The starting design is an antibody Fv set against a transglycosylase SLT domain-containing protein from Streptomyces, possibly just one domain of it.

Target sequence: MRRRIRAVFIEAPDRAVAIADCQSFLDPPHILPNINGTRNWGLFQISDARLKELGGTPGKALDPEWNIHAAKRLWSRDRDFGDWPHCDRAFRGSPSPSPSP

Starting design: VH: EVQLQESGPSLVKPSQTLSLTCSVTGDEDTDISASWIRKFPGNKLEYMGYILLAGETNYHPSLKSRISITRDTSKNQHYLQLSSVTTEDTATYYCANGNFLYWGEGTLVTVSA VL: DIVLTQSPATLSVTPGDSVSLSCRASQSIITNLHWYQQKSHESPRLLIKYATQSLSGIPSRFSGSGSGTDFTLSINSVETEDFGMYFCQQRLNRLFTFGGGTKLEIK

Co-folded model of the target and the binder:
């Protein structure tokens, strides 16, 4: 899994792997609910809203190849990991035992 | 393929700090996220905590005041410290990778006076 | 807190019997339910991930089903090597709670 992520995220390979590790523990079938009833899907935890923007489905989002490329497309908008703010913030700074506000 | 191995003392006295090492080897990327799990007498499993690739930790709330999980990426080692142990901390301690696919063999730690 | 309740606590069976092990979550975990086997003096072994997905090398007699709060591990025609402890685990939240386990033992 790590090698496949690095091959797509050539600009920031180690950070992309660390984001997916934080989001899903590098497990493609991972699904998490949000409080508002929406869900996040797969390796990079792509939201229902982002799936609609990308023309995806829950089934596609659980496919690792589709998920990685979808995440790369989202990353490419601003060339940063801003779509994953919690996991990105955690990897820019020091380790924290609890989240800040 | 990745292999994990726990090491440390098998006997610890009450009130002391239990310190264990998880060594990671293999022919793949050995820079892993790691979790610590213990099995009590009576076959009860308890997740203790994890450390992510970037060093962010998460601890089970029941242990949060006594537990520390750290790593040394240059040695491919992860460390567990559990302070102020009691006889109720007697268990077999395991390390595992982040998705629980690879587990160490486990090490029995007995807390006894 | 997510509580996983496994039942029964003990199953005594003869080799060749088919059995079902139950795991119930106190709240919906969607499909974030994982099954482990642990034989005496061994580490836990992941059998089924995400409720239904068998790991490579797991015998086909093991299957998982369920979603939401009710999950089942089925063993079709138990073999002598299958005796041991079976645990479910939730991974919906980052507390990774385990169930209390089911002991599968020879009758």

Binder residues carry H: for the heavy chain or L: for the light chain, and target residues have no prefix. Numbering runs sequentially along each chain rather than following an antibody scheme. All structures and binding effects here come from computation, not measurement.

The heavy chain lies against the target's helices: H:D29 forms a salt bridge with R2, H:S33 and the backbone of H:L53 hydrogen-bond to D21, and H:A54 and H:E56 rest on F91 and A90. Both chains surround F25, in a target loop, using H:Y50, H:L52, L:R94 and L:F96. The light chain follows that loop into a strand, with L:Y50 over D27, P29 and H30, L:R91 pairing with D27, and L:I30 and L:L92 against P33.

Each variant is compared with the parent sequence, meaning the best design so far.

## Variant 1

Problem: What does H:L53->F + L:T31->I, in CDR-H2 and CDR-L1, do to predicted binding?

Solution: Predicted binding is reduced, and the starting design remains the parent sequence. The phenylalanine keeps leucine's packing and backbone hydrogen bond with D21 and also reaches R2 and V17. L:I31 packs against target I31, which threonine only grazes, and H:D29 adds a backbone hydrogen bond to R2. These added contacts do not explain the loss.

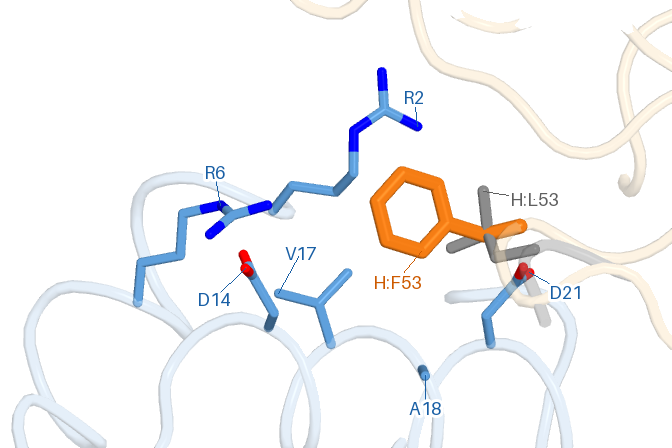
H:L53->F near R2, V17 and D21, with the old side chain gray, the new one orange and target residues blue. In every panel, a dashed line is a polar contact in that particular model; the text counts only contacts that most of the models share.

## Variant 2

Problem: How does H:I32->T + H:A54->P, in CDR-H1 and CDR-H2, fare?

Solution: It brings a large predicted loss and is dropped. In the parent sequence, H:I32 just brushes R2 and H:A54 sits against F91; the variant has no reliable modelled placement. Proline may distort CDR-H2, or threonine may support CDR-H1 less well, but the effects cannot be separated.

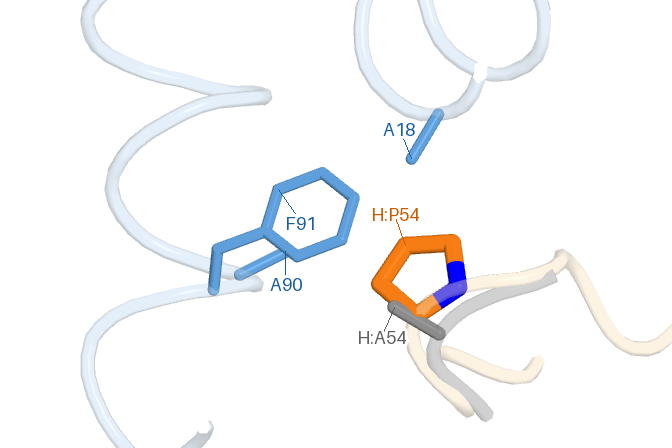
H:A54->P with A18, A90 and F91.

## Variant 3

Problem: What follows from H:G55->I + H:E56->R, neighbors in CDR-H2?

Solution: The variant is predicted to bind far more weakly and is set aside. H:G55 makes no lasting target contact and H:E56 rests on A90, while the new arrangement is too uncertain to read. Glycine permits backbone turns that isoleucine resists, so loop strain is plausible, though the charge reversal could also matter.

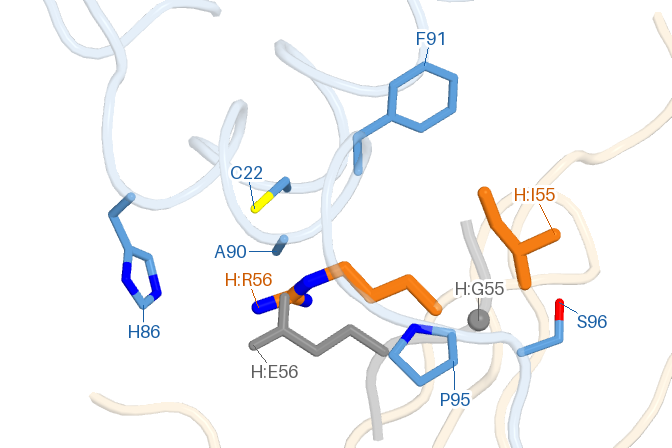
H:G55->I + H:E56->R near C22, H86, A90 and F91.

## Variant 4

Problem: What is the effect of L:L92->P in CDR-L3?

Solution: This change is expected to reduce affinity, so leucine stays. Both side chains pack against P33 in the target's strand, leaving no lost contact to explain the result. Proline restricts the backbone and removes its amide hydrogen, which may disturb the loop.

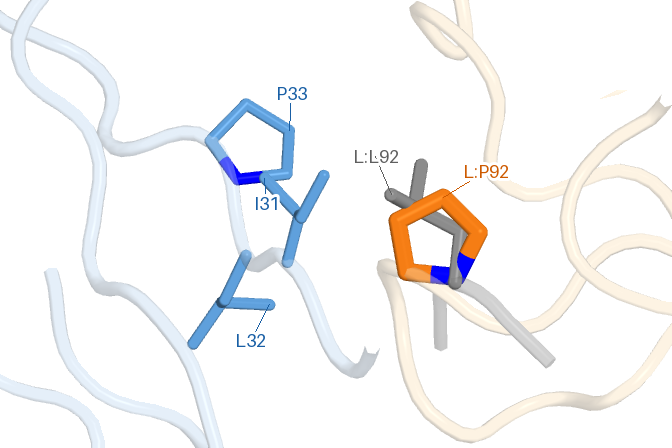
L:L92->P beside I31, L32 and P33.

## Variant 5

Problem: How does H:L101->E + L:I30->S, in CDR-H3 and CDR-L1, compare?

Solution: Predicted binding is improved, and both changes enter the parent sequence. Neither leucine nor glutamate at H:101 touches the target consistently. Serine gives up isoleucine's packing on P33 and R39, while H:N99 settles against D27. A small rearrangement toward the target loop may help, but neither change can be credited alone.

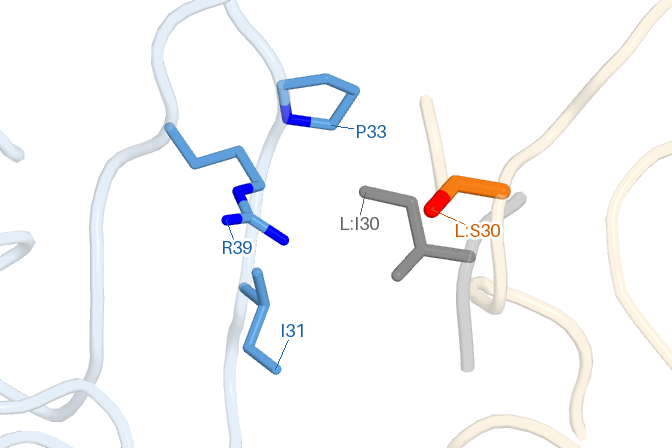
L:I30->S near I31, P33 and R39.

## Variant 6

Problem: What happens with H:L52->F + H:G55->R, both in CDR-H2?

Solution: Predicted binding is much weaker, and neither change is kept. Phenylalanine retains leucine's contacts with C22 and F25 and adds D21. Glycine only grazes P95, and arginine merely skims S94, P95 and P97. Elsewhere, H:D29 gains a salt bridge with R6 and H:L53 meets A18. The contacts leave the loss unexplained, although both H:55 substitutions sacrifice glycine's flexibility.

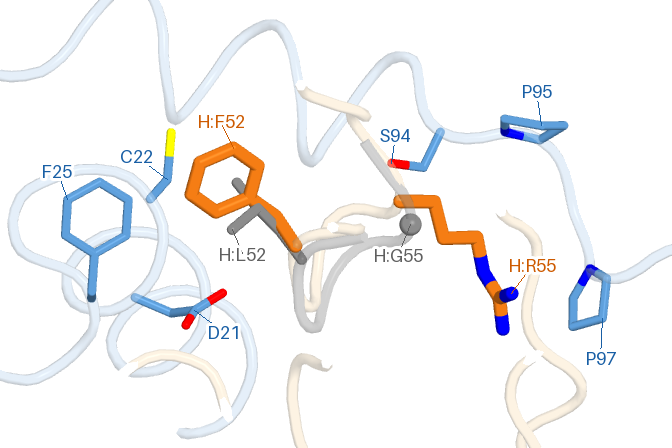
H:L52->F + H:G55->R with D21, C22, F25, S94, P95 and P97.

## Variant 7

Problem: What does H:L52->R do on its own?

Solution: It is expected to reduce affinity sharply, so the parent sequence stands. Leucine lies against C22 and F25, whereas the arginine variant cannot be placed with confidence. This nonpolar patch probably suits a compact hydrophobic side chain better than a long, charged one.

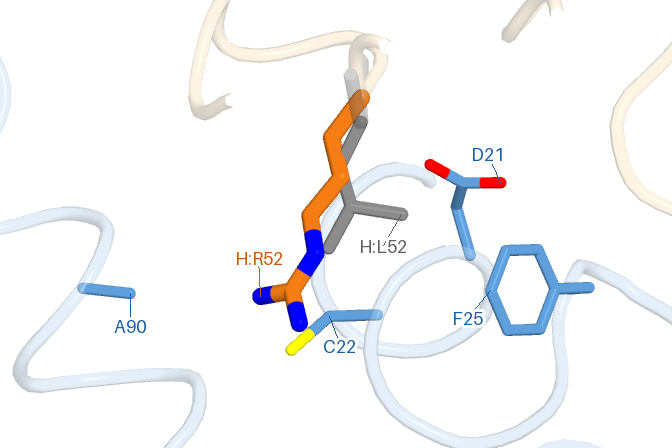
H:L52->R near D21, C22, F25 and A90.

## Variant 8

Problem: Where does H:L52->N + L:Q53->M, in CDR-H2 and CDR-L2, lead?

Solution: The result is a predicted loss, and the pair is discarded. Asparagine leaves F25 and only brushes D21 and C22, and H:N99 comes away from D27. Methionine packs on P29, as glutamine does. The shorter, polar residue at H:52 is the likelier cause, since it gives up leucine's hydrophobic packing.

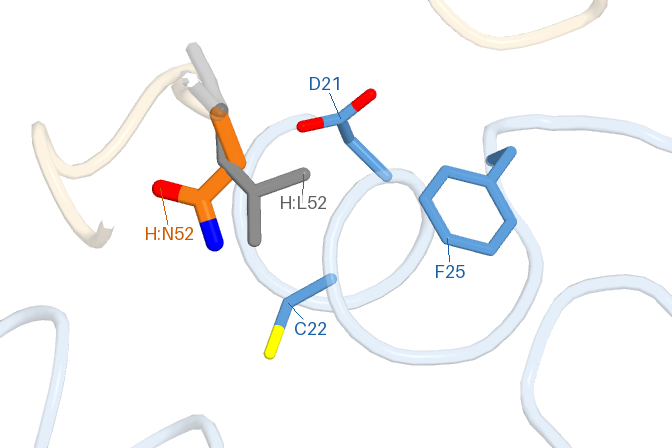
H:L52->N beside D21, C22 and F25.

## Variant 9

Problem: How does H:L52->N + L:Y50->H, also in CDR-H2 and CDR-L2, turn out?

Solution: Predicted binding is greatly reduced, and neither change carries forward. The parent's L:Y50 hydrogen-bonds to D27 and H30 and packs against both and P29; the variant has no dependable pose. Because H:L52->N costs less with its previous partner, histidine's shorter reach may add to the damage.

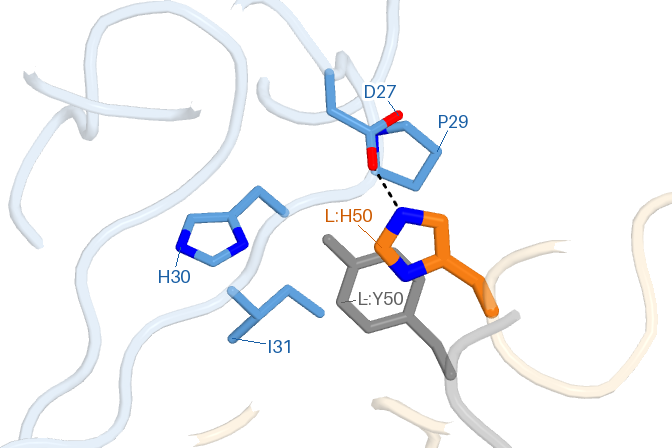
L:Y50->H with D27, P29, H30 and I31.

## Variant 10

Problem: What comes of H:Y50->S + L:F96->W, in CDR-H2 and CDR-L3?

Solution: This pair is predicted to bind much more weakly and is not retained. Both original rings press against F25. Tryptophan keeps that contact, but serine no longer holds one. The larger light-chain ring apparently cannot make up for the missing heavy-chain ring, and may itself fit poorly.

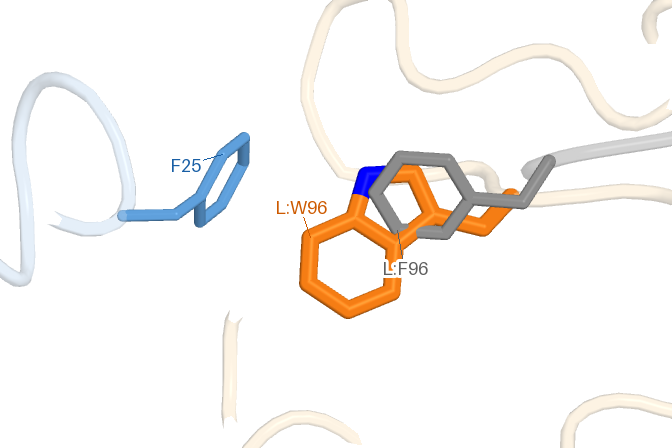
L:F96->W next to F25.

## Variant 11

Problem: What is predicted for H:L53->Y + L:Y50->T, in CDR-H2 and CDR-L2?

Solution: There is a large predicted loss, leaving the parent sequence in place. H:L53 normally engages D21 and L:Y50 covers D27, P29 and H30, but the variant's position is unresolved. Threonine is probably too short to replace tyrosine there, and the new ring at H:53 may also contribute.

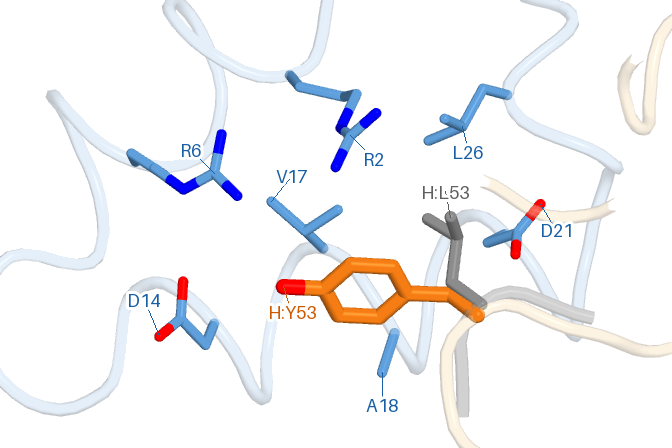
H:L53->Y near R2, V17, A18 and D21.

## Variant 12

Problem: How does the design respond to H:D29->W + H:A54->Q, in CDR-H1 and CDR-H2?

Solution: Predicted binding is weaker, so both changes are dropped. Tryptophan still lies against R2 but cannot form aspartate's salt bridge. Glutamine only grazes A18 and F91, whereas alanine packs against F91. Losing either the charge pair or the close nonpolar fit could be responsible.

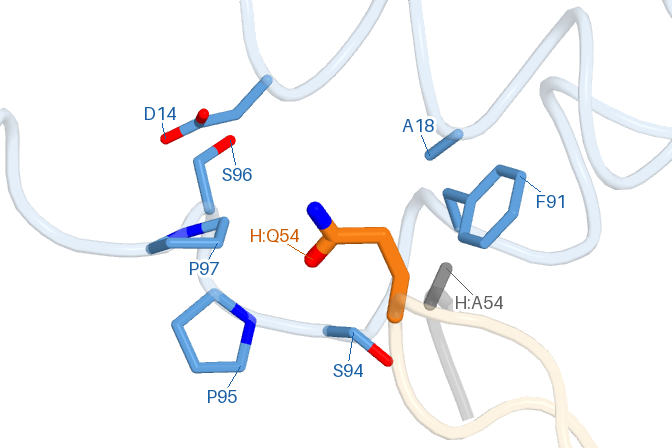
H:A54->Q near A18 and F91.

## Variant 13

Problem: What does H:L53->V + L:R94->N, in CDR-H2 and CDR-L3, produce?

Solution: The variant is expected to reduce affinity greatly and is set aside. Valine preserves the packing and backbone hydrogen bond with D21, and H:D29 gains a salt bridge with R6. Asparagine, however, loses arginine's hydrogen bond to the C22 backbone and its packing on F25. That points to L:94, where a long side chain can do both jobs, though neither change is tested alone.

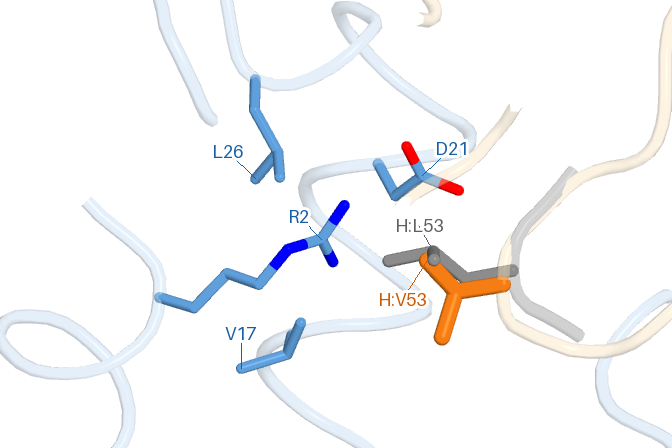
H:L53->V with R2, V17, D21 and L26.

## Variant 14

Problem: What is the outcome of L:Y50->D alone?

Solution: Predicted binding is reduced, and tyrosine stays. Aspartate still touches P29 but loses the hydrogen bonds to D27 and H30 and puts a negative charge beside D27. H:N99 also leaves D27, although H:D29 pairs with R6. Repulsion may contribute, but all the L:50 replacements lack tyrosine's hydroxyl-bearing ring, suggesting that its reach and shape matter.

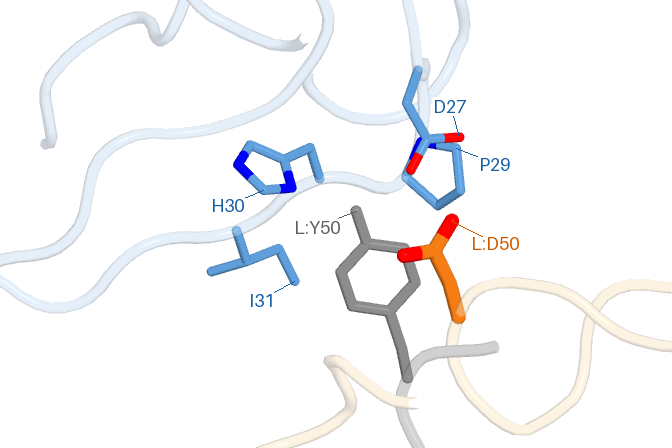
L:Y50->D beside D27, P29, H30 and I31.

## Variant 15

Problem: What happens with H:A34->V + L:N93->T, in CDR-H1 and CDR-L3?

Solution: The pair gives a predicted gain and joins the parent sequence. Neither position has a stable target contact before or after, so contacts do not explain it. These beta-branched side chains might steady the neighboring H:S33, L:L92 or L:R94, but their separate effects are unknown.

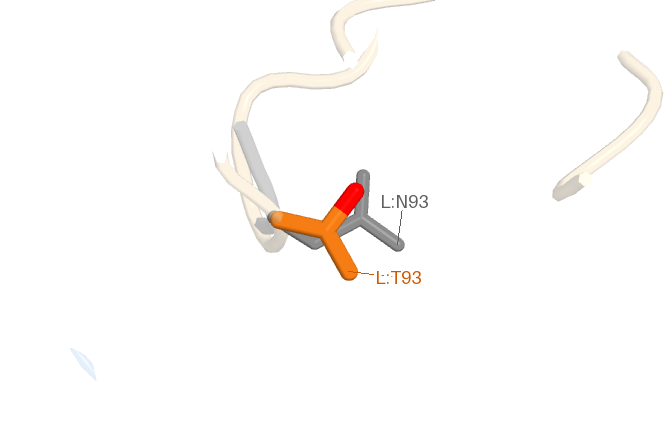
L:N93->T, with no target residue close enough to be drawn.

## Variant 16

Problem: How does L:Q53->L in CDR-L2 fare?

Solution: It is predicted to bind more tightly and is kept. Glutamine by now only brushes P29, while leucine packs against it. A hydrophobic side chain probably suits proline's nonpolar ring better than an amide does. Methionine also reaches P29 in variant 8, but H:L52->N obscures its effect.

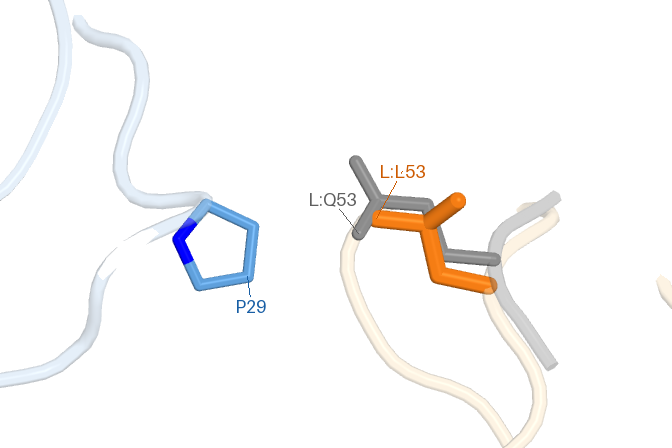
L:Q53->L next to P29.

## What the target wants from a binder

The best design overall carries H:A34->V + H:L101->E + L:I30->S + L:Q53->L + L:N93->T. It is predicted to bind far more tightly than the starting design, with a confidently modelled interface.

Final design: VH: EVQLQESGPSLVKPSQTLSLTCSVTGDEDTDISVSWIRKFPGNKLEYMGYILLAGETNYHPSLKSRISITRDTSKNQHYLQLSSVTTEDTATYYCANGNFEYWGEGTLVTVSA VL: DIVLTQSPATLSVTPGDSVSLSCRASQSISTNLHWYQQKSHESPRLLIKYATLSLSGIPSRFSGSGSGTDFTLSINSVETEDFGMYFCQQRLTRLFTFGGGTKLEIK

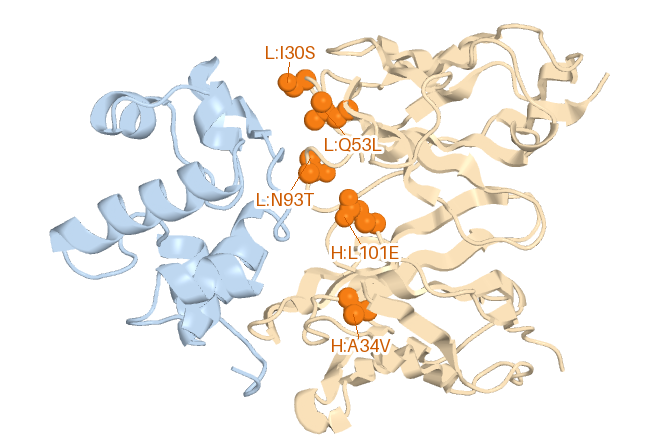
The whole final complex, with the target pale blue, the binder pale orange and side chains that differ from the start as orange spheres.

The predictions favor enclosing F25 with aromatic residues at H:50 and L:96, leucine at H:52, and arginine at L:94, which also hydrogen-bonds to the C22 backbone. Along the same loop, they favor tyrosine at L:50 for D27 and H30, and leucine at L:53 for P29. In the final model, D27 also meets H:N99 and forms its salt bridge with framework residue L:K49 rather than L:R91. On the strand, L:L92 and now L:S30 rest on P33, while L:N32 hydrogen-bonds to the I31 backbone.

On the helices, the favored arrangement has an acidic H:D29 facing R2 and R6, H:S33 and H:L53 holding D21, and a small H:A54 against F91. Glycine at H:55 appears worth keeping, although that evidence comes from paired changes.

The predictions argue against charged or polar residues at H:52, an acid at L:50, proline at L:92, and shortening the side chains around F25. They also caution against adding bulk to CDR-H2 just to gain contacts, since changes that make no new contact of their own can bring a predicted gain while larger interfaces can bring a predicted loss.